The target is a DUF2314 domain-containing protein from Hymenobacter.

Target sequence: MLLLLPIGCGPTDPPLTQAPPAEAVAPAPAATPARAVRPVFDVPALARLNIDQLRTALGPVAGPDTEPTAAERKEGIVEWAKQFKHDTTTLRVSYDVNTRQVIDFFITSAHGRATNYGPWLQLAHISPQDPRWSIEPFAMPGRPGVYLGVRVAPK

Starting binder: NELLDEFWRELQRVHAKFRNLRKSKDKDKFDKKILKEEFFELQDLINNSDFGDITPEDLFDLIEFQIFVFFEFFELQ

The predicted pose of the binder on its target:
Amino acid sequence: MLLLLPIGCGPTDPPLTQAPPAEAVAPAPAATPARAVRPVFDVPALARLNIDQLRTALGPVAGPDTEPTAAERKEGIVEWAKQFKHDTTTLRVSYDVNTRQVIDFFITSAHGRATNYGPWLQLAHISPQDPRWSIEPFAMPGRPGVYLGVRVAPK
Amino acid sequence: NELLDEFWRELQRVHAKFRNLRKSKDKDKFDKKILKEEFFELQDLINNSDFGDITPEDLFDLIEFQIFVFFEFFELQ
Repeated sequence: MLLLLPIGCGPTDPPLTQAPPAEAVAPAPAATPARAVRPVFDVPALARLNIDQLRTALGPVAGPDTEPTAAERKEGIVEWAKQFKHDTTTLRVSYDVNTRQVIDFFITSAHGRATNYGPWLQLAHISPQDPRWSIEPFAMPGRPGVYLGVRVAPK
Repeated sequence: NELLDEFWRELQRVHAKFRNLRKSKDKDKFDKKILKEEFFELQDLINNSDFGDITPEDLFDLIEFQIFVFFEFFELQ
């Protein structure tokens, strides 16, 4: 029984409103010099690759590295995913099984919760203002200001 | 660990089906219900299984994937 292992999902979190709110304030372009977040994944560059080139560029998949079986493909499975973890950042890449083209990406981190999803975009090298990207934050059910990660896809 | 591999594959299958339903619009309410029940049964199986000598890292990866598939399902609602 592994039911006990979700202990990391404790029943009580610290008050979310106690996170430092200063980063949500307003961005003078005075270049916040102390905390340039270096990207871990260059998602715009990766999005130009097919999944096989992407895997070569990123190295080993995190978790089991799978492909759909012939039976699964006959049952109508047309998308699959591979996962990569560098540092504490997880990138999950969805692709078309037949064309091998990348469809979208999900970015999250080891704790998987944040009140600001902007740092995940920075880790993925995506500007929140770039109109070429569809950006979909994943809000925690029942907690609309708390995010589990962010999905990004080229438009 | 063969049990990890088996459950990982089942999560991949359920996730792929959720994405297909998301693309085919909301007219398939019965298909959503069936897939929800399939996912719930899979979670119950995972939570009640003894993985033996699984690393904590692999277990966390599996749990993270379960949460993500649940989140994809929540997007369908």

All structures and binding outcomes described here come from computation, not from experiment.

The first design applies R9K+N47F+S49N+L59I to the starting binder, the initial reference. Binder R9, in helix 1, bonds to the target's E67 backbone and E72 side chain. N47 rests on target L3, S49 grazes target M1, and L59 has no stable partner. The design is predicted to bind much more weakly. K9 keeps both bonds and adds packing on target T66 and W80, while the other new residues make no lasting contact, leaving so large a loss unexplained.

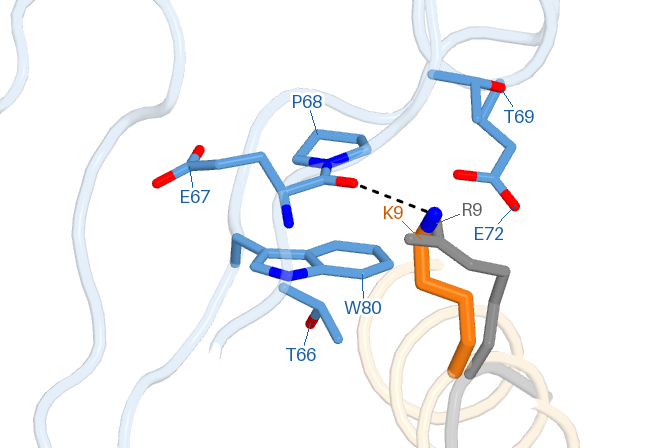
R9K beside target T66, E67, E72 and W80, with the old side chain gray, the new one orange and target residues blue. Here and below, any dashes link polar atoms that lie close in one sampled model; the text counts only contacts that most of the models share.

R9L+Q12R+D61E+E72K alters R9 along with Q12, which hydrogen-bonds to target T66 and A81, and the helix 3 acids D61 and E72, which pair with target K85 and R151. Predicted binding is severely impaired, and no reliable pose emerges. Leucine cannot make the polar bonds of R9, and K72 may repel target R151.

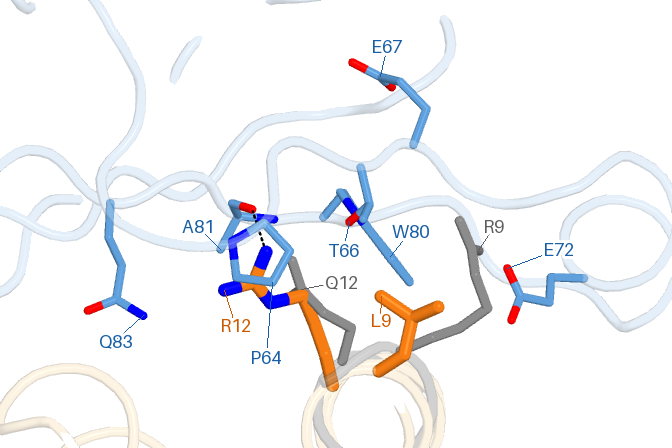
Q12R and R9L with target T66, E67, E72, W80 and A81.

In L4I+E75Q, the swaps replace a leucine lying against target P64 and a glutamate close to target E136. They are predicted to be tolerated, with no clear gain, and the reference stays. Q75 removes the like-charge pairing and meets target F138, but I4 only brushes P64, so small effects may cancel.

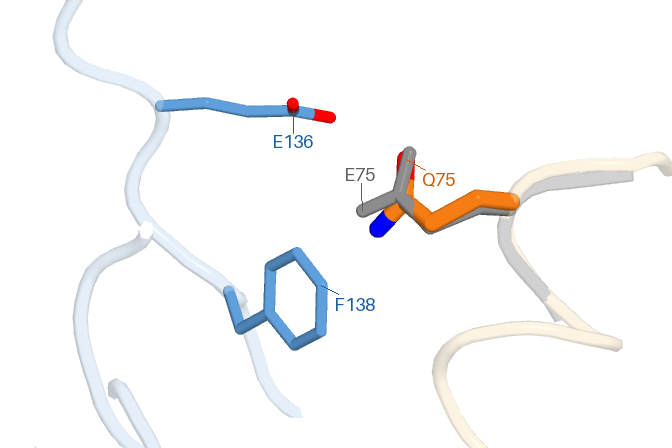
E75Q near target E136 and F138.

K23Y+N47Y replaces a helix 1 lysine that pairs with target E79 and the helix 2 asparagine on target L3. This design is predicted to bind more tightly and becomes the reference. Y23 lies against target R151, while Y47 has no stable partner. Binder K17 also gains a salt bridge to target E75, and K29 a bond to the target's G76 backbone. An aromatic ring plausibly suits the flat guanidinium group of R151, although neither swap is tested alone.

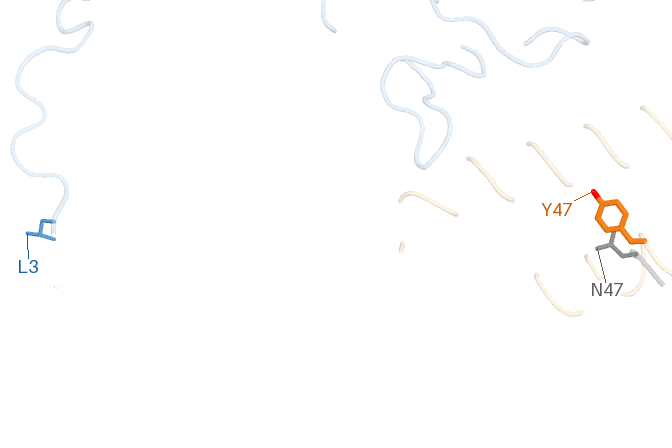
N47Y near target L3.

Y23E+F30L+D61E+E64R changes the tyrosine on target R151, a loop phenylalanine on target G76, and two acids paired with target K85. The combination is predicted to be highly damaging. E23 and L30 lose contact, while E61 and R64 bond instead to target Q83 and the S109 backbone. Giving up both the aromatic packing and the charge pairing at K85 probably outweighs these new bonds.

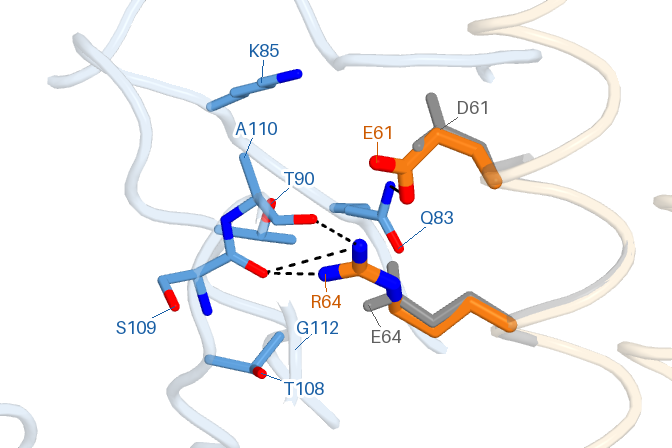
E64R and D61E near target Q83, K85 and S109, with the old binder laid onto the new pose.

The next design is K29L+D61E+F71W+F74Y. In the reference, K29 bonds to target G76, D61 pairs with target K85, F71 covers target F138, P141 and L148, and F74 also meets P141. Weaker binding is predicted. The helix 3 replacements all keep their partners, but L29 loses the backbone bond, which is one possible cause.

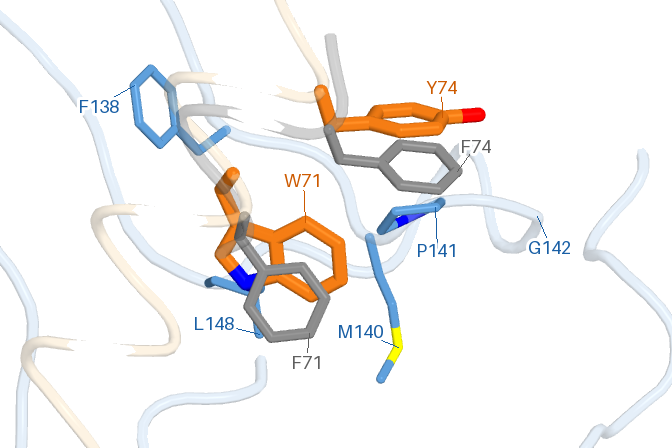
F71W and F74Y beside target F138, P141 and L148.

R19M+F68N+E72K+F74L replaces the arginine that bridges target E79 and D104, together with helix 3 residues lying on target R92, F106, F138 and P141. The swaps are predicted to impair binding greatly, and the binder cannot be placed with confidence. Methionine cannot form the salt bridges, and asparagine is probably a poor match for the target's aromatic patch.

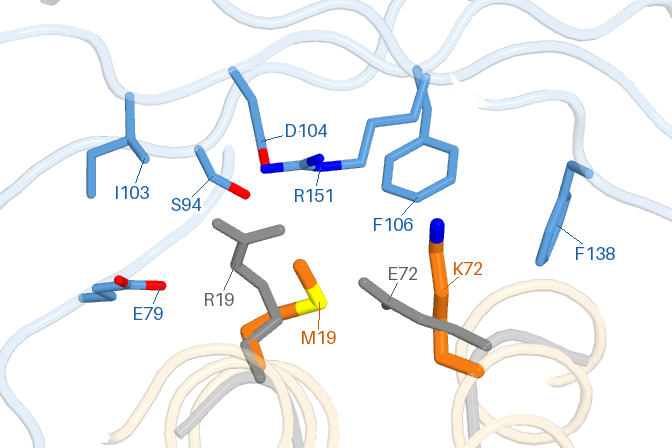
R19M and E72K near target E79, D104, F106 and R151, with the variant laid onto the earlier pose.

R9W+Q12L+N20M+D61S changes the residues bonded to target E67 and E72, to T66 and A81, and to K85, plus N20, which skims target V78. Far weaker binding is predicted, with no dependable model of the complex. Hydrophobic side chains at binder positions 9 and 12 likely leave polar target groups unsatisfied.

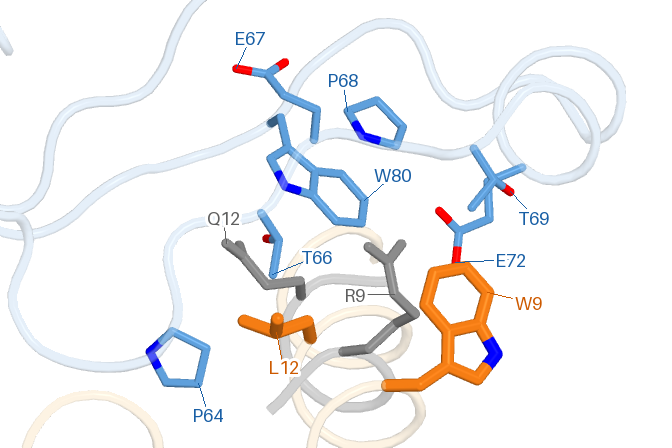
R9W and Q12L near target T66, E67, E72 and W80, with the variant laid onto the earlier pose.

R9K+Q12H+R13L+D61W revisits three of those positions and adds R13, which lies on target I77 and W80 and pairs with target E72 and E75. This set is predicted to be very damaging, and its pose is uncertain. Loss of the R13 and D61 charges may contribute, but the swaps cannot be separated.

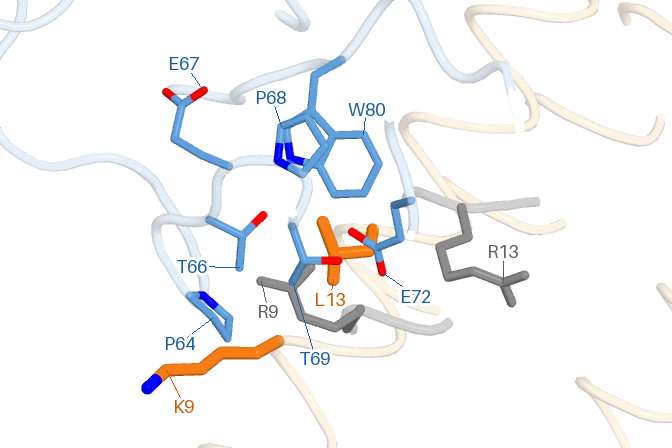
R13L and R9K near target E67, E72 and W80, with the variant laid onto the earlier pose.

R9Q+F74E replaces the arginine at target E67 and E72 and the ring on target P141. Predicted binding is essentially unchanged, and the swaps are not kept. Q9 hydrogen-bonds to both former partners and touches target W80, while E74 still reaches P141. Here a neutral hydrogen-bond donor appears sufficient at position 9, and the ring at 74 seems dispensable.

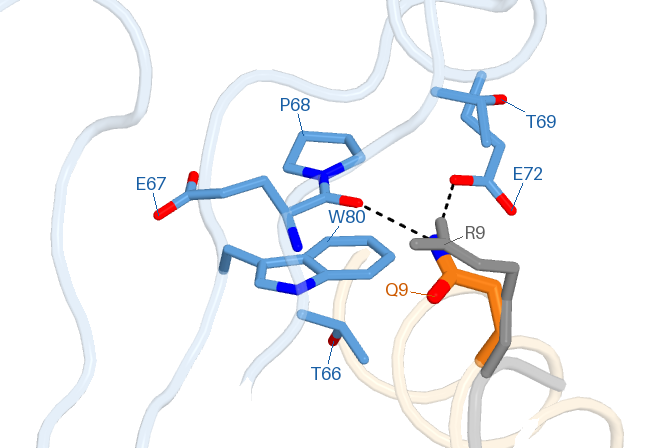
R9Q beside target E67, E72 and W80.

In R19K+E64I+F68I+F74E, the outgoing R19 engages target E79, S94 and D104, E64 pairs with target K85, F68 covers target R92, F106 and F138, and F74 meets target P141. The swaps are predicted to be tolerated, leaving the reference in place. In a shifted pose, K19 keeps the D104 salt bridge, I68 stays on the aromatic patch, and binder E57 takes over K85. Preserved charge and hydrophobicity may offset the fading contacts at positions 64 and 74.

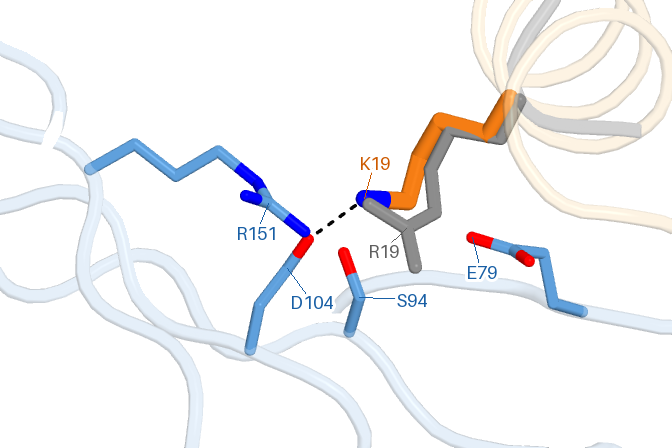
R19K near target E79, S94, D104 and R151, with the old binder laid onto the new pose.

F60E+I63Q+F71W+E72Y is confined to helix 3. F60 grazes target A110, I63 has no stable partner, F71 covers target F138, P141 and L148, and binder E72 rests on target F106. The swaps are predicted to improve binding and are carried forward in the new reference. E60 hydrogen-bonds to target H111, Y72 meets F138, and Q63 stays free. W71 lies across target E136, F138 and L148 and bonds to the A139 backbone, which a phenylalanine ring cannot do. Added hydrogen bonds and aromatic packing probably help, but F71W also appeared in a design predicted to be weaker and cannot take sole credit.

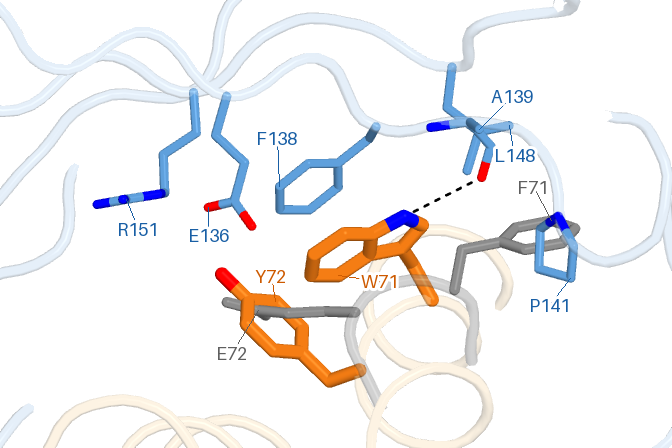
F71W and E72Y near target E136, F138, A139 and L148, with the old binder laid onto the new pose.

R9Q+D61Q neutralizes the binder's partners for target E72 and K85. The design is predicted to bind far more weakly. It adopts a different pose in which neither glutamine holds a contact. Since R9Q was tolerated earlier, suspicion falls on D61Q or on losing both salt bridges together, though the reference has changed in between.

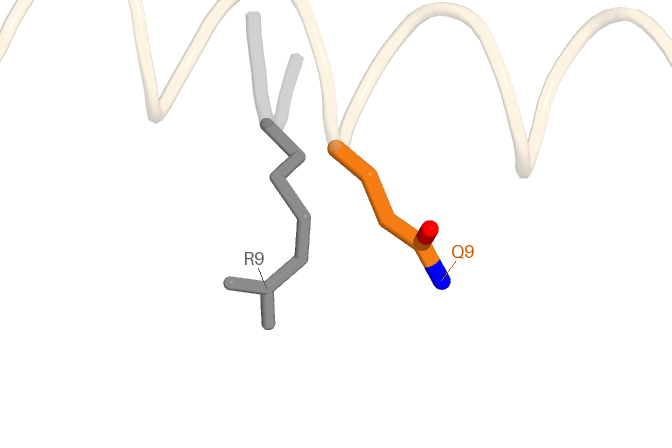
R9Q, with the old binder laid onto the new pose and no target residue close enough to draw.

H15I+F65T changes two lightly engaged residues, H15 near target A81 and S94, and F65 near target R92. The predicted effect is strongly damaging. Both replacements make only glancing contact, the pose shifts, and binder Q12 trades its bond with target T66 for one with R92. The old residues may help seat the helices, but their direct contacts do not explain the loss.

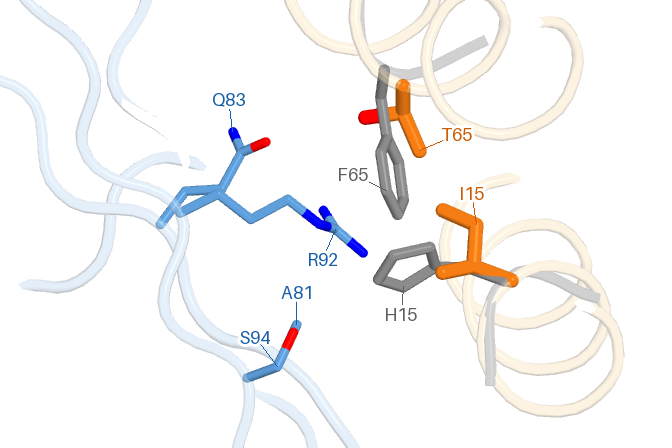
H15I and F65T near target A81, Q83, R92 and S94.

W8L+A16N+R19E+F74W replaces W8 on target P64 and Q83, A16 on target I77, R19 between target E79 and D104, and F74 on target P141. Binding is predicted to be greatly impaired, and no trustworthy pose is found. The charge reversal is a likely contributor, since E19 would face two acids, and asparagine may crowd position 16.

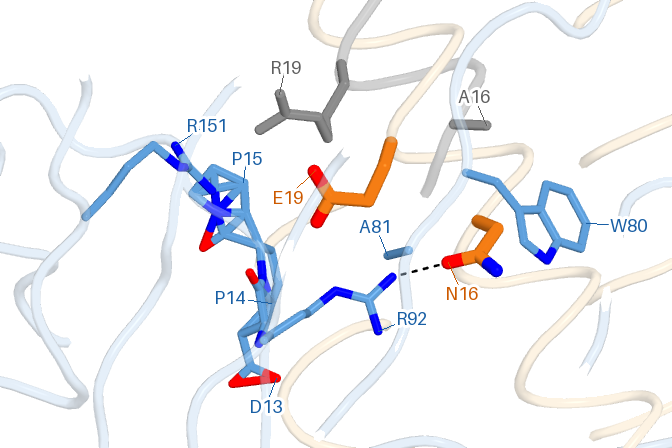
R19E and A16N with target residues including W80, A81, R92 and R151.

R9Y+R19A+F30L+Q63L removes the arginines paired with target E72, E79 and D104, the ring on target G76, and a free glutamine. Much weaker binding is predicted. Y9 still hydrogen-bonds to target E72 and L63 finds target I7, but A19 merely touches E79 and L30 disengages. The pose shifts, drawing binder R13 off target I77 and W80. The missing salt bridges are a plausible cause.

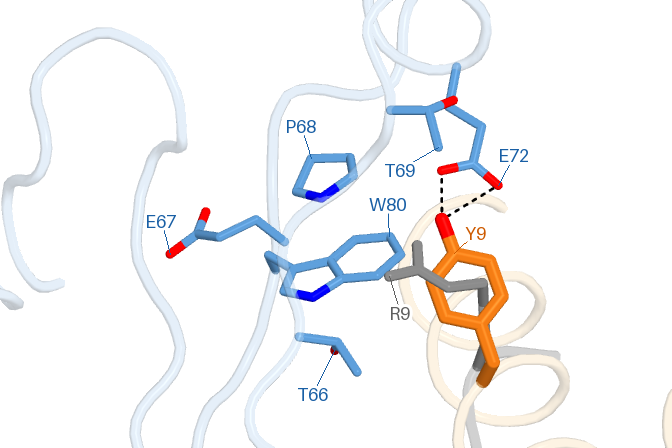
R9Y beside target T66, E72 and W80.

R22K+Q43F exchanges the arginine paired with target E136 and a helix 2 glutamine with no lasting contact. The predicted effect is neutral, so the reference stands. K22 retains the salt bridge and F43 finds no partner, suggesting that either positive side chain serves at position 22.

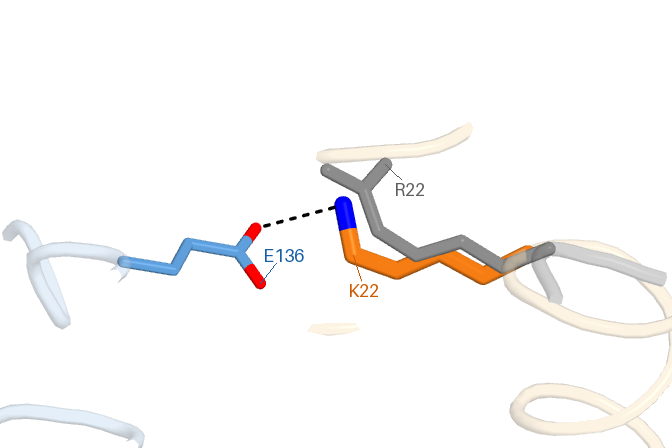
R22K beside target E136.

In A16G+E64A+I67M+F70Y, the old residues contact target I77, R113, L148 and P141, respectively. These swaps are predicted to impair binding severely. M67 and Y70 keep their partners, but G16 leaves I77 and A64 loses the R113 salt bridge. Glycine may also destabilize helix 1. It is a reasonable suspect because an earlier design tolerated losing the acid at position 64.

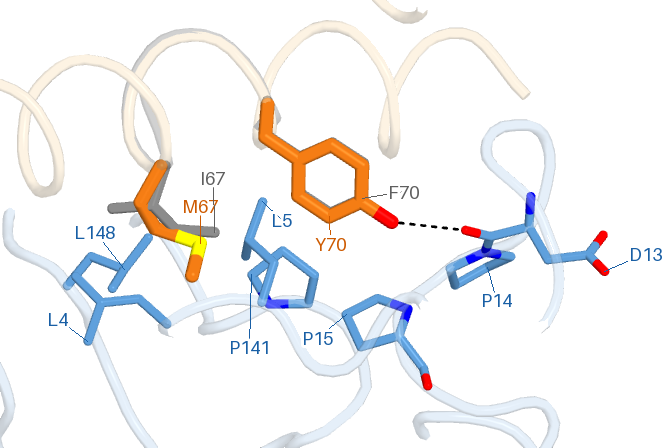
F70Y and I67M near target L5, P141 and L148.

R19Q+F68M replaces the arginine bridging target E79 and D104 and the ring on target R92, F106 and F138. The design is predicted to bind more weakly. M68 keeps the same partners, while Q19 hydrogen-bonds to target S94 and D104. Neutral bonds probably fail to replace salt bridges at this acidic site, though a cost from losing the ring is not excluded.

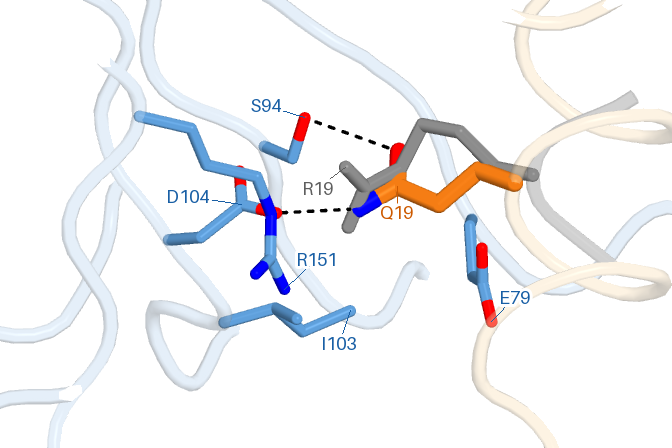
R19Q near target E79, S94 and D104.

The best design overall carries K23Y+N47Y+F60E+I63Q+F71W+E72Y. It is predicted to bind much more tightly than the starting binder, with a confidently modelled interface.

Final binder: NELLDEFWRELQRVHAKFRNLRYSKDKDKFDKKILKEEFFELQDLIYNSDFGDITPEDLEDLQEFQIFVFWYFFELQ

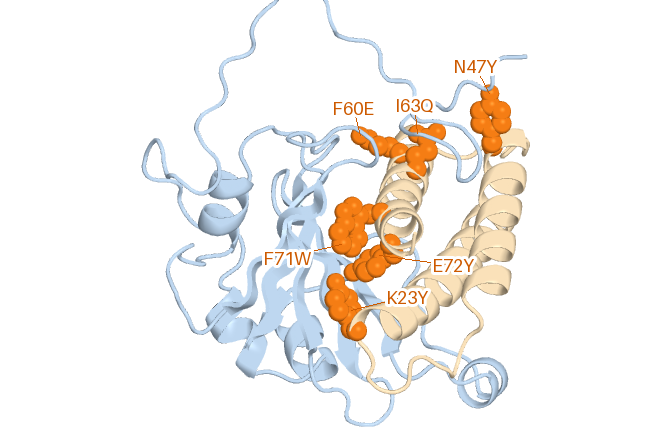
The final complex, with the target pale blue, the binder pale orange and side chains that differ from the start as orange spheres.

The predictions favor a binder with a largely positive helix 1 and a helix 3 that runs from acidic to aromatic. On helix 1, R9, R13 and K17 meet target E72 and E75, R19 meets target E79 and D104, and R22 meets target E136. Lysine is tolerated at 19 and 22, and glutamine at 9 in one setting. Around these charges, binder W8 covers target P64, Q12 supplies hydrogen bonds, the small A16 fits against target I77, and Y23 lies on target R151. Loop residues K29 and F30 hold target G76.

On helix 3, the models favor acids at 60 and 61, facing target H111 and K85, and hydrophobic or aromatic side chains at 67, 68 and 70 to 72, over target F106, F138, P141 and L148. Positions 64 and 74 are more permissive.

The predictions argue against a neutral or acidic residue at binder position 19, lysine at 72, a polar residue at 68, and replacement of Q12, A16, F30 or D61, the last even by glutamate. Lightly engaged H15 and F65 also warrant care. Because every design combines swaps, these preferences are inferences about individual positions.